Biochemist: The target is the head-tail connector protein from Veillonella.

Target sequence: MAVVELEKIKNFLRIDEDLTEDDDLIMSLTEAAQTIIEQMTGRTYDNSQLFTLAIMQLVGHWYENRSIYTTKTNIHDMPLSVQAIINHLGVNAGQAKGDVND

Starting minibinder sequence: DRKRRRRRRLSKEELLEVILDFLESIYYFFVKIRGPDGSDEEIDEIARFIDEFEDKYNSLSKREILEDFKKALRRFLRRLRREVEEFLEAA

Predicted complex (target, then binder):
Amino acid sequence: MAVVELEKIKNFLRIDEDLTEDDDLIMSLTEAAQTIIEQMTGRTYDNSQLFTLAIMQLVGHWYENRSIYTTKTNIHDMPLSVQAIINHLGVNAGQAKGDVND
Amino acid sequence: DRKRRRRRRLSKEELLEVILDFLESIYYFFVKIRGPDGSDEEIDEIARFIDEFEDKYNSLSKREILEDFKKALRRFLRRLRREVEEFLEAA
Repeated sequence: MAVVELEKIKNFLRIDEDLTEDDDLIMSLTEAAQTIIEQMTGRTYDNSQLFTLAIMQLVGHWYENRSIYTTKTNIHDMPLSVQAIINHLGVNAGQAKGDVND
Repeated sequence: DRKRRRRRRLSKEELLEVILDFLESIYYFFVKIRGPDGSDEEIDEIARFIDEFEDKYNSLSKREILEDFKKALRRFLRRLRREVEEFLEAA
């Protein structure tokens, strides 16, 4: 149900509104990022600011990794900020274990 | 024009690099959630897609590449969601 607005992603990537040639690619990457983060955290996207930021940062990672002098560097690694957000979201969603005082 | 933003239009070569980098991320994600015994059809299909990717698309226009990628991506994501549903229901 909830999706990240295309124009929000384009603003994050600093792409002008009237440059639409890559819109289909960006939407596809956004859908993929949302799916991956949902799978890694066990949460469904709910428009939360942290979830939205993780999506946009992952899309930016893939989209901006096209510079000739940074191409092919560590494509398998997510940015540390994305990893931290995923860990936080997963802890909140999957930490419904008993409330044991330590 | 006073706009500071530069157009970020991808060249065909840059588009291919973006798609390849994404496909490798998806491949590693599938391998990670399936574990070391994950030799199923989806992982093999993605790996084959990656291996043949640049040869397949070198003769296509940028638009044709994007259309084909969109179709493949929707197929991979649909399978990913189905696999998670089946895993959760089996648990």

Structural biologist: All the structures and binding outcomes here are a model's predictions, not measurements.

Biochemist: What does Tyr28 to Leu, in the binder's first helix, do?

Structural biologist: The variant ranks worse. Tyr28 has no steady partner on the target, yet with leucine the model cannot place the binder reliably. The contacts don't explain the loss.

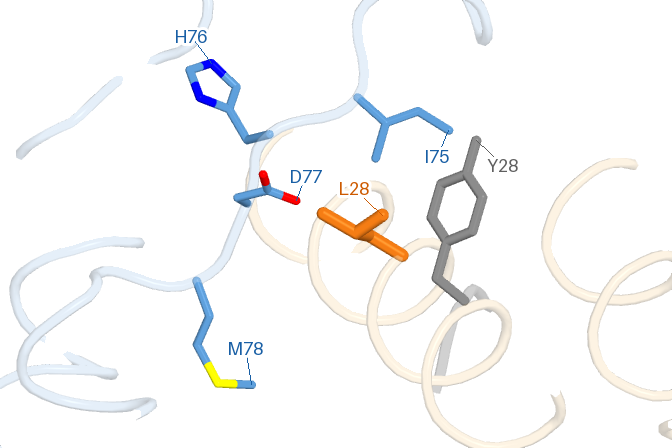
Tyr28 to Leu near target His76 and Met78, with the old side chain gray, the new one orange and target residues blue. Each close-up shows one of several predicted models, with close polar atoms joined by dashes; the text counts only contacts that most of the models share.

Biochemist: And Leu10 to Asn, in the loop before that helix?

Structural biologist: Predicted affinity falls sharply. Leu10 rests against target Asp22 and Tyr63, and the variant has no dependable pose. A polar amide probably covers the tyrosine ring poorly.

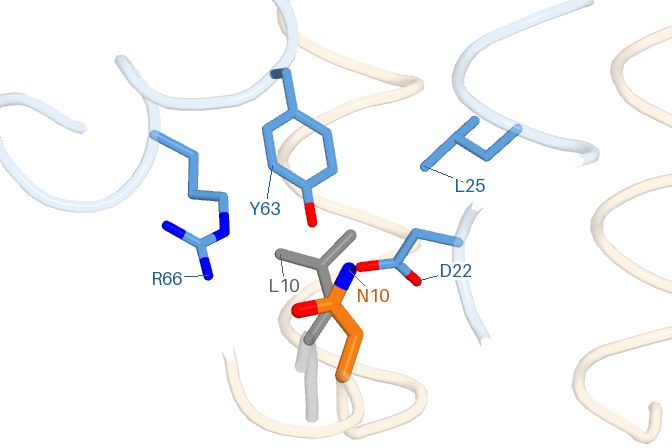
Leu10 to Asn, with target Asp22 and Tyr63.

Biochemist: What about Leu10 to Phe, Phe29 to Met and Leu77 to Glu together?

Structural biologist: That ranks far worse, with the docking uncertain. Besides altering the loop, it removes the first helix's ring from target Ile36 and Met40, and puts an acid where the third helix meets target Glu31, Ala32 and Thr35. Any of these could be responsible.

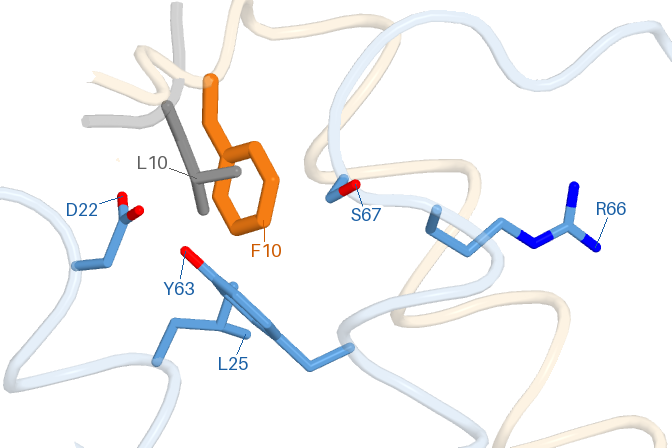
Leu10 to Phe, with target Asp22, Leu25 and Tyr63.

Biochemist: How does Glu14 to Trp, in the first helix, fare?

Structural biologist: It is much less likely to bind, by the model. Glu14 forms a salt bridge with target Arg66, which a bulky, neutral indole cannot replace. That may be why no clear binding mode emerges.

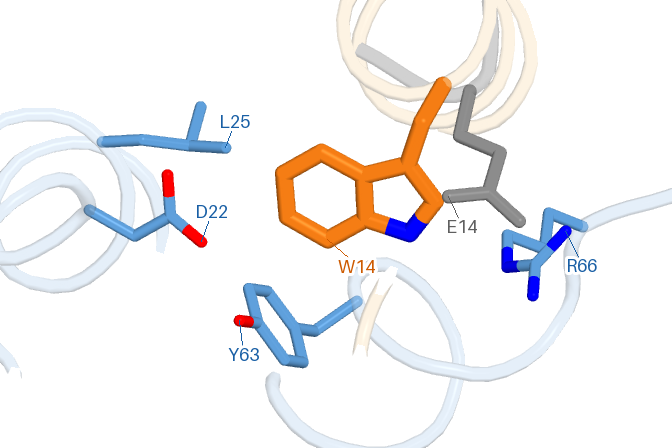
Glu14 to Trp, with target Tyr63 and Arg66.

Biochemist: And Arg7 to Glu, Ser25 to Gly and Tyr28 to Trp?

Structural biologist: Predicted affinity is far lower, and the placement is unreliable. The loop's Arg7 only grazes target Leu19, but Ser25 hydrogen-bonds to target Trp62. Glycine lacks that hydroxyl and may loosen the first helix, though its effect isn't isolated.

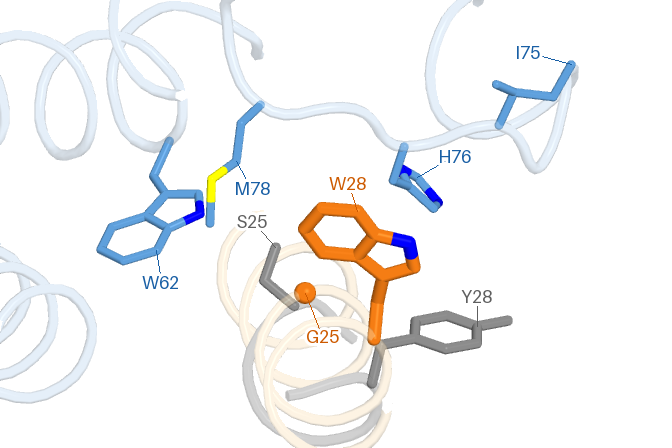
Ser25 to Gly and Tyr28 to Trp, with target Trp62 and Met78.

Biochemist: What happens with Arg8 to Phe, Leu10 to Phe and Ser25 to Glu?

Structural biologist: The set is predicted to be very harmful. Removing the loop's Arg8 might ease repulsion from target Arg66, but the partners of target Tyr63 and Trp62 change too, and no trustworthy pose remains.

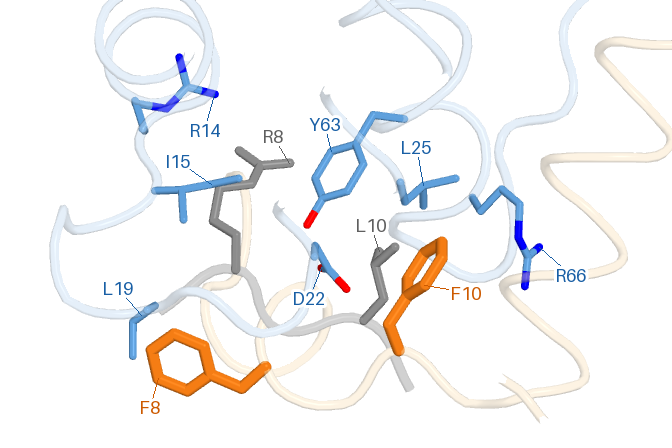
Arg8 to Phe and Leu10 to Phe, with target Asp22, Tyr63 and Arg66.

Biochemist: And Arg5 to Glu, Phe22 to Tyr and Leu80 to Glu?

Structural biologist: This ranks far worse, without a settled pose. Originally, Arg5 lies against target Arg14 and Asp16, Phe22 against target Leu29, Ala32 and Trp62, and Leu80 against target Thr35 and Gln39. Burying a hydroxyl in Phe22's greasy site could be costly, as could either new acid.

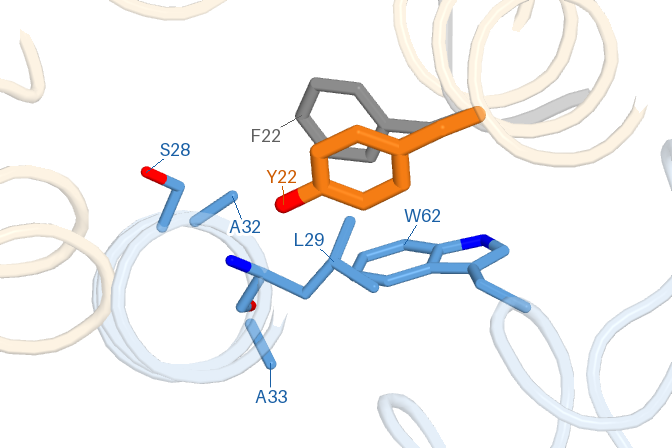
Phe22 to Tyr, laid onto the earlier pose, with target Leu29, Ala32 and Trp62.

Biochemist: What of Glu24 to Ser, Leu77 to Trp and Arg81 to Lys?

Structural biologist: Predicted affinity drops steeply, and the binder's position is uncertain. Glu24 has no lasting contact, while Leu77 and Arg81 both meet target Thr35, the arginine with a hydrogen bond. Tryptophan may crowd that helix face and lysine may miss the bond, but I can't separate the edits.

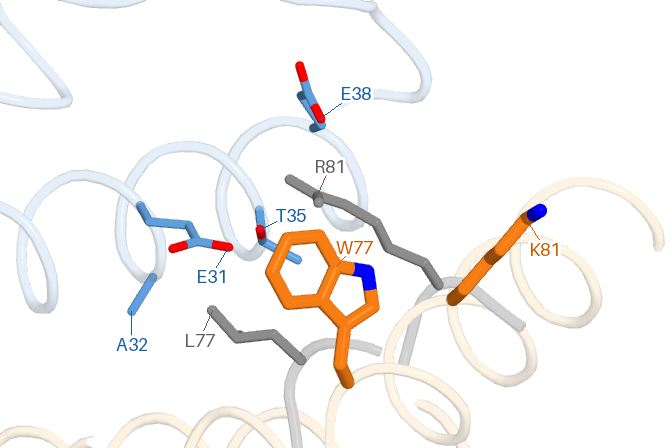
Leu77 to Trp and Arg81 to Lys, laid onto the earlier pose, with target Ala32 and Thr35.

Biochemist: And Ser25 to Leu, Phe29 to His and Leu66 to Phe?

Structural biologist: By the model, binding is much less likely, with no convincing complex. The edits remove the hydroxyl facing target Trp62, offer target Ile36 and Met40 a more polar ring, and enlarge a third-helix partner of target Leu25. Each might contribute.

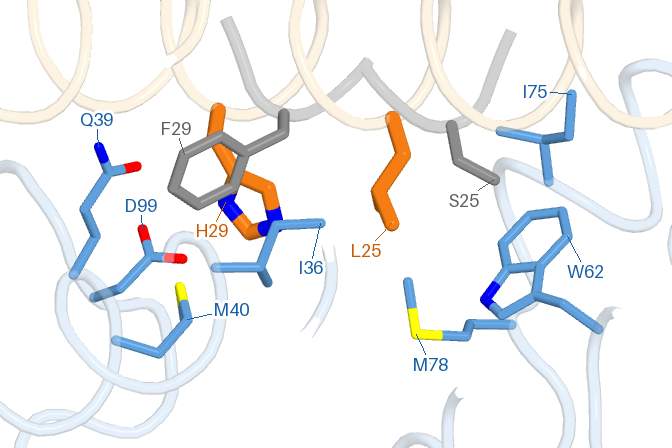
Ser25 to Leu and Phe29 to His, with target Ile36, Met40 and Trp62.

Biochemist: What does Leu10 to Ile do?

Structural biologist: It ranks worse, so the starting design remains the parent sequence for further edits. Isoleucine is also hydrophobic, yet the pose becomes doubtful. Together with the asparagine result, this suggests that target Asp22 and Tyr63 suit leucine's particular shape.

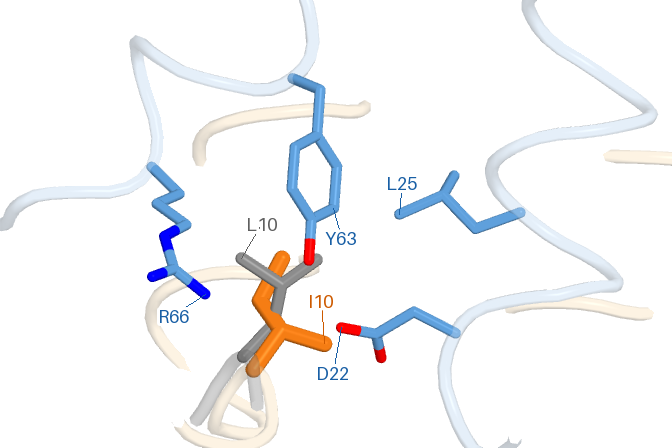
Leu10 to Ile, with target Asp22 and Tyr63.

Biochemist: And Asp21 to Ser, in the first helix?

Structural biologist: Predicted affinity rises, and this becomes the parent sequence. Asp21 hydrogen-bonds to target Asn65, whereas serine sits against target Trp62. The binder shifts: its Phe29 reaches target Met78, its Ile33 meets target Met40, and its Arg6 pairs with target Asp16. Its Arg8 also moves away from target Arg66. A small, neutral residue probably lets the helix settle better on this hydrophobic face.

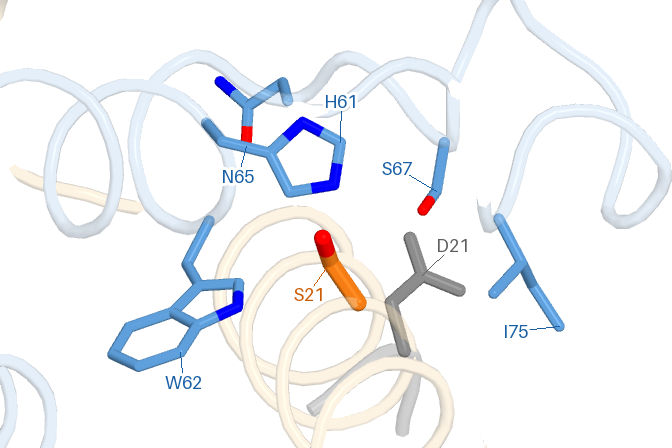
Asp21 to Ser, with target Trp62 and Asn65.

Biochemist: What about Val18 to Trp, a turn earlier?

Structural biologist: It ranks far worse than the new parent sequence. Valine fits against target Trp62 and Tyr63. Tryptophan reaches target Leu25 and Leu29 and hydrogen-bonds to the backbone of Trp62, but the binder moves, and its loop loses contacts with target Asp16, Glu21 and Asp22. The extra bulk seems to gain local packing at the loop's expense.

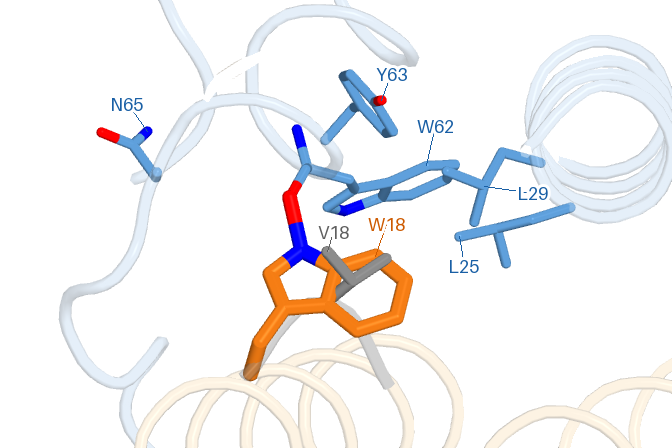
Val18 to Trp, with target Leu25, Leu29 and Trp62.

Biochemist: And Leu10 to Arg, Val18 to Ser and Phe29 to Lys?

Structural biologist: Predicted affinity is much lower, with no reliable docking. Leu10 and Val18 share target Tyr63, and Phe29 now touches target Ile36, Met40, Met78 and Ile86. Making them all polar or charged probably strips away hydrophobic packing, though no single edit can be blamed.

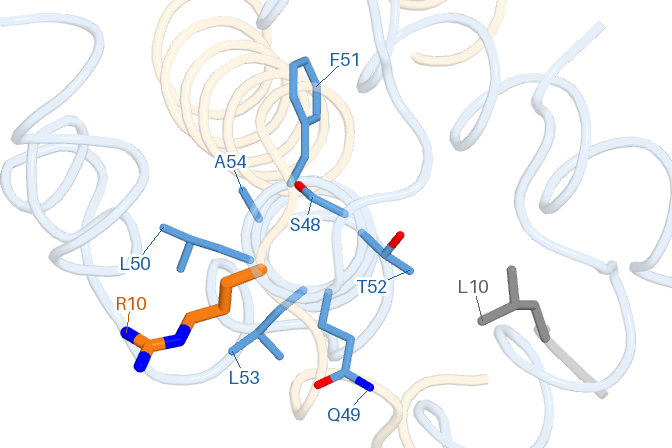
Leu10 to Arg, laid onto the earlier pose, with target residues Ser48 through Ala54.

Biochemist: How does Glu17 to Gly, in the first helix, fare?

Structural biologist: It is predicted to be helpful and joins the parent sequence. Glutamate leans on target Ser67, while glycine only brushes the target loop from Asn65 to Ile68. Binder Leu20 now reaches target Ile68, and binder Arg7 trades target Tyr63 for Arg14, despite their like charges. Losing the side chain may make room for that target loop.

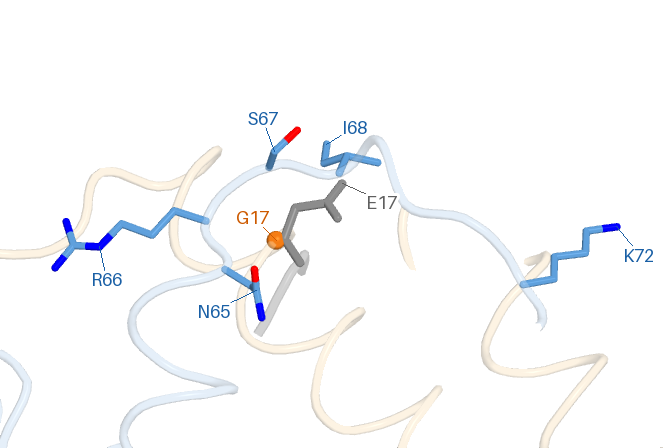
Glu17 to Gly, with target Asn65, Arg66, Ser67 and Ile68.

Biochemist: And Glu14 to Asp?

Structural biologist: Predicted affinity falls, so glutamate stays. Aspartate still touches target Arg66 but loses the salt bridge, and binder Leu20 leaves target Ile68. Given the tryptophan result too, both charge and reach seem to matter here.

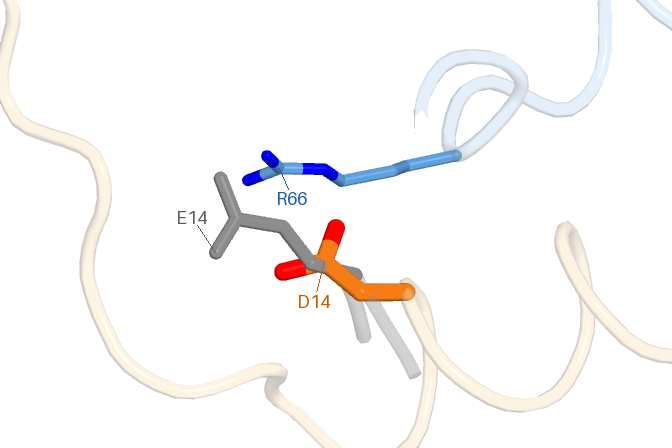
Glu14 to Asp, with target Arg66.

Biochemist: What about Arg4 to Asn, in the opening loop?

Structural biologist: The ranking is about the same, and the edit isn't kept. Arg4 lies against target Arg14, whereas asparagine finds no steady partner, so that contact looks dispensable.

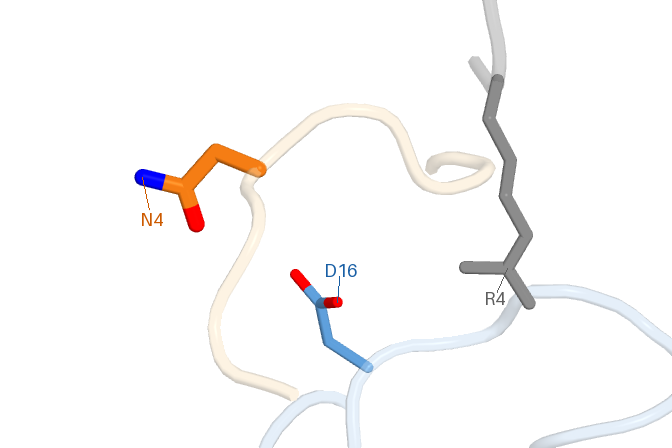
Arg4 to Asn, with the old binder laid onto the new pose, near target Asp16.

Biochemist: And Tyr27 to Lys, Lys62 to Glu and Leu88 to Arg?

Structural biologist: The variant ranks better, and all three enter the parent sequence. In the third helix, Arg88 hydrogen-bonds to the backbone of target Gln39, where leucine has no steady contact, while Glu62 gives up lysine's salt bridges with target Glu21 and Asp22. Binder position 27 has no regular partner either way. The binder's Arg6 and Arg7 also gain contacts with target Asp16. The new bond may help, but no edit is isolated.

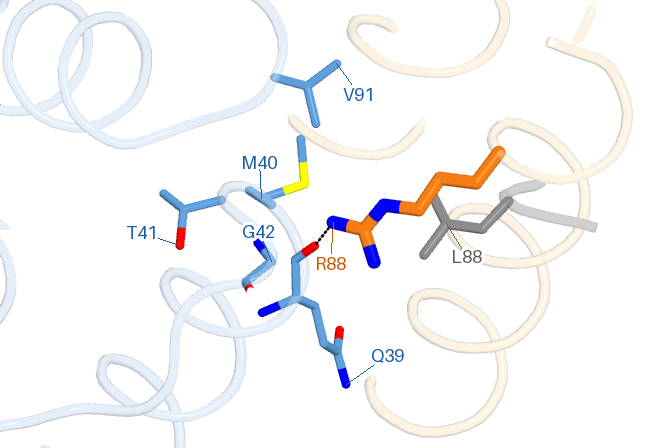
Leu88 to Arg, with target Gln39 and Met40.

Biochemist: What does Ser25 to Thr do?

Structural biologist: It is predicted to be harmless but no real gain, so serine stays. Threonine keeps the hydrogen bond and packing with target Trp62. Binder Tyr28 gains a hydrogen bond to target Gln83, perhaps offsetting the loss of binder Glu14's salt bridge.

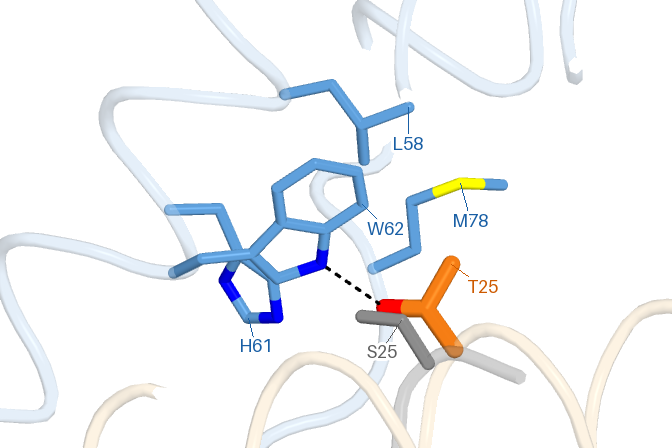
Ser25 to Thr, with target Leu58, Trp62 and Met78.

Biochemist: Which design is best overall?

Structural biologist: The one carrying Asp21 to Ser, Glu17 to Gly, Tyr27 to Lys, Lys62 to Glu and Leu88 to Arg. It ranks far better than the start, and the model is confident of its interface.

Final sequence: DRKRRRRRRLSKEELLGVILSFLESIKYFFVKIRGPDGSDEEIDEIARFIDEFEDKYNSLSEREILEDFKKALRRFLRRLRREVEEFREAA

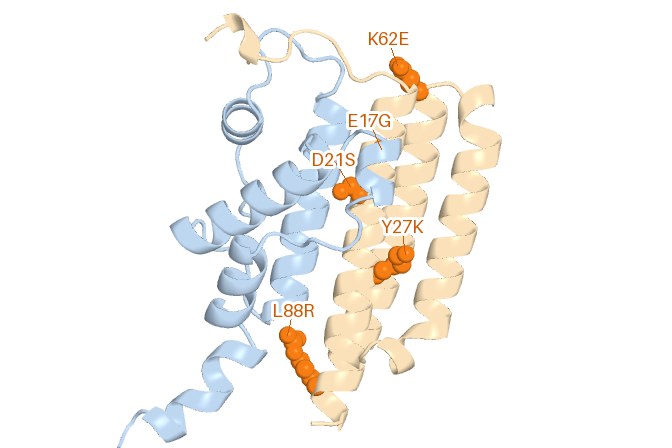
The final complex, with the target pale blue, the binder pale orange and side chains that differ from the start as orange spheres.

Biochemist: So what does this target want from a binder?

Structural biologist: The predictions favor a hydrophobic face with small residues beside it. Binder Phe22 and Phe29 cover the target surface around Trp62, Ile36 and Met40, while binder Leu66, Leu77 and Leu80 follow the target helix from Leu25 to Ile36, although these positions change only in combined variants. Single edits favor leucine at binder position 10, glutamate at 14 to reach target Arg66, glycine at 17, compact valine at 18 and serine at 21. Either serine or threonine at 25 supplies a hydroxyl for target Trp62, and arginine at 88 may add an anchor.

The predictions disfavor tryptophan at binder positions 14 or 18, a shorter acid at 14, a polar or differently branched residue at 10 and, less certainly, charges within the hydrophobic face.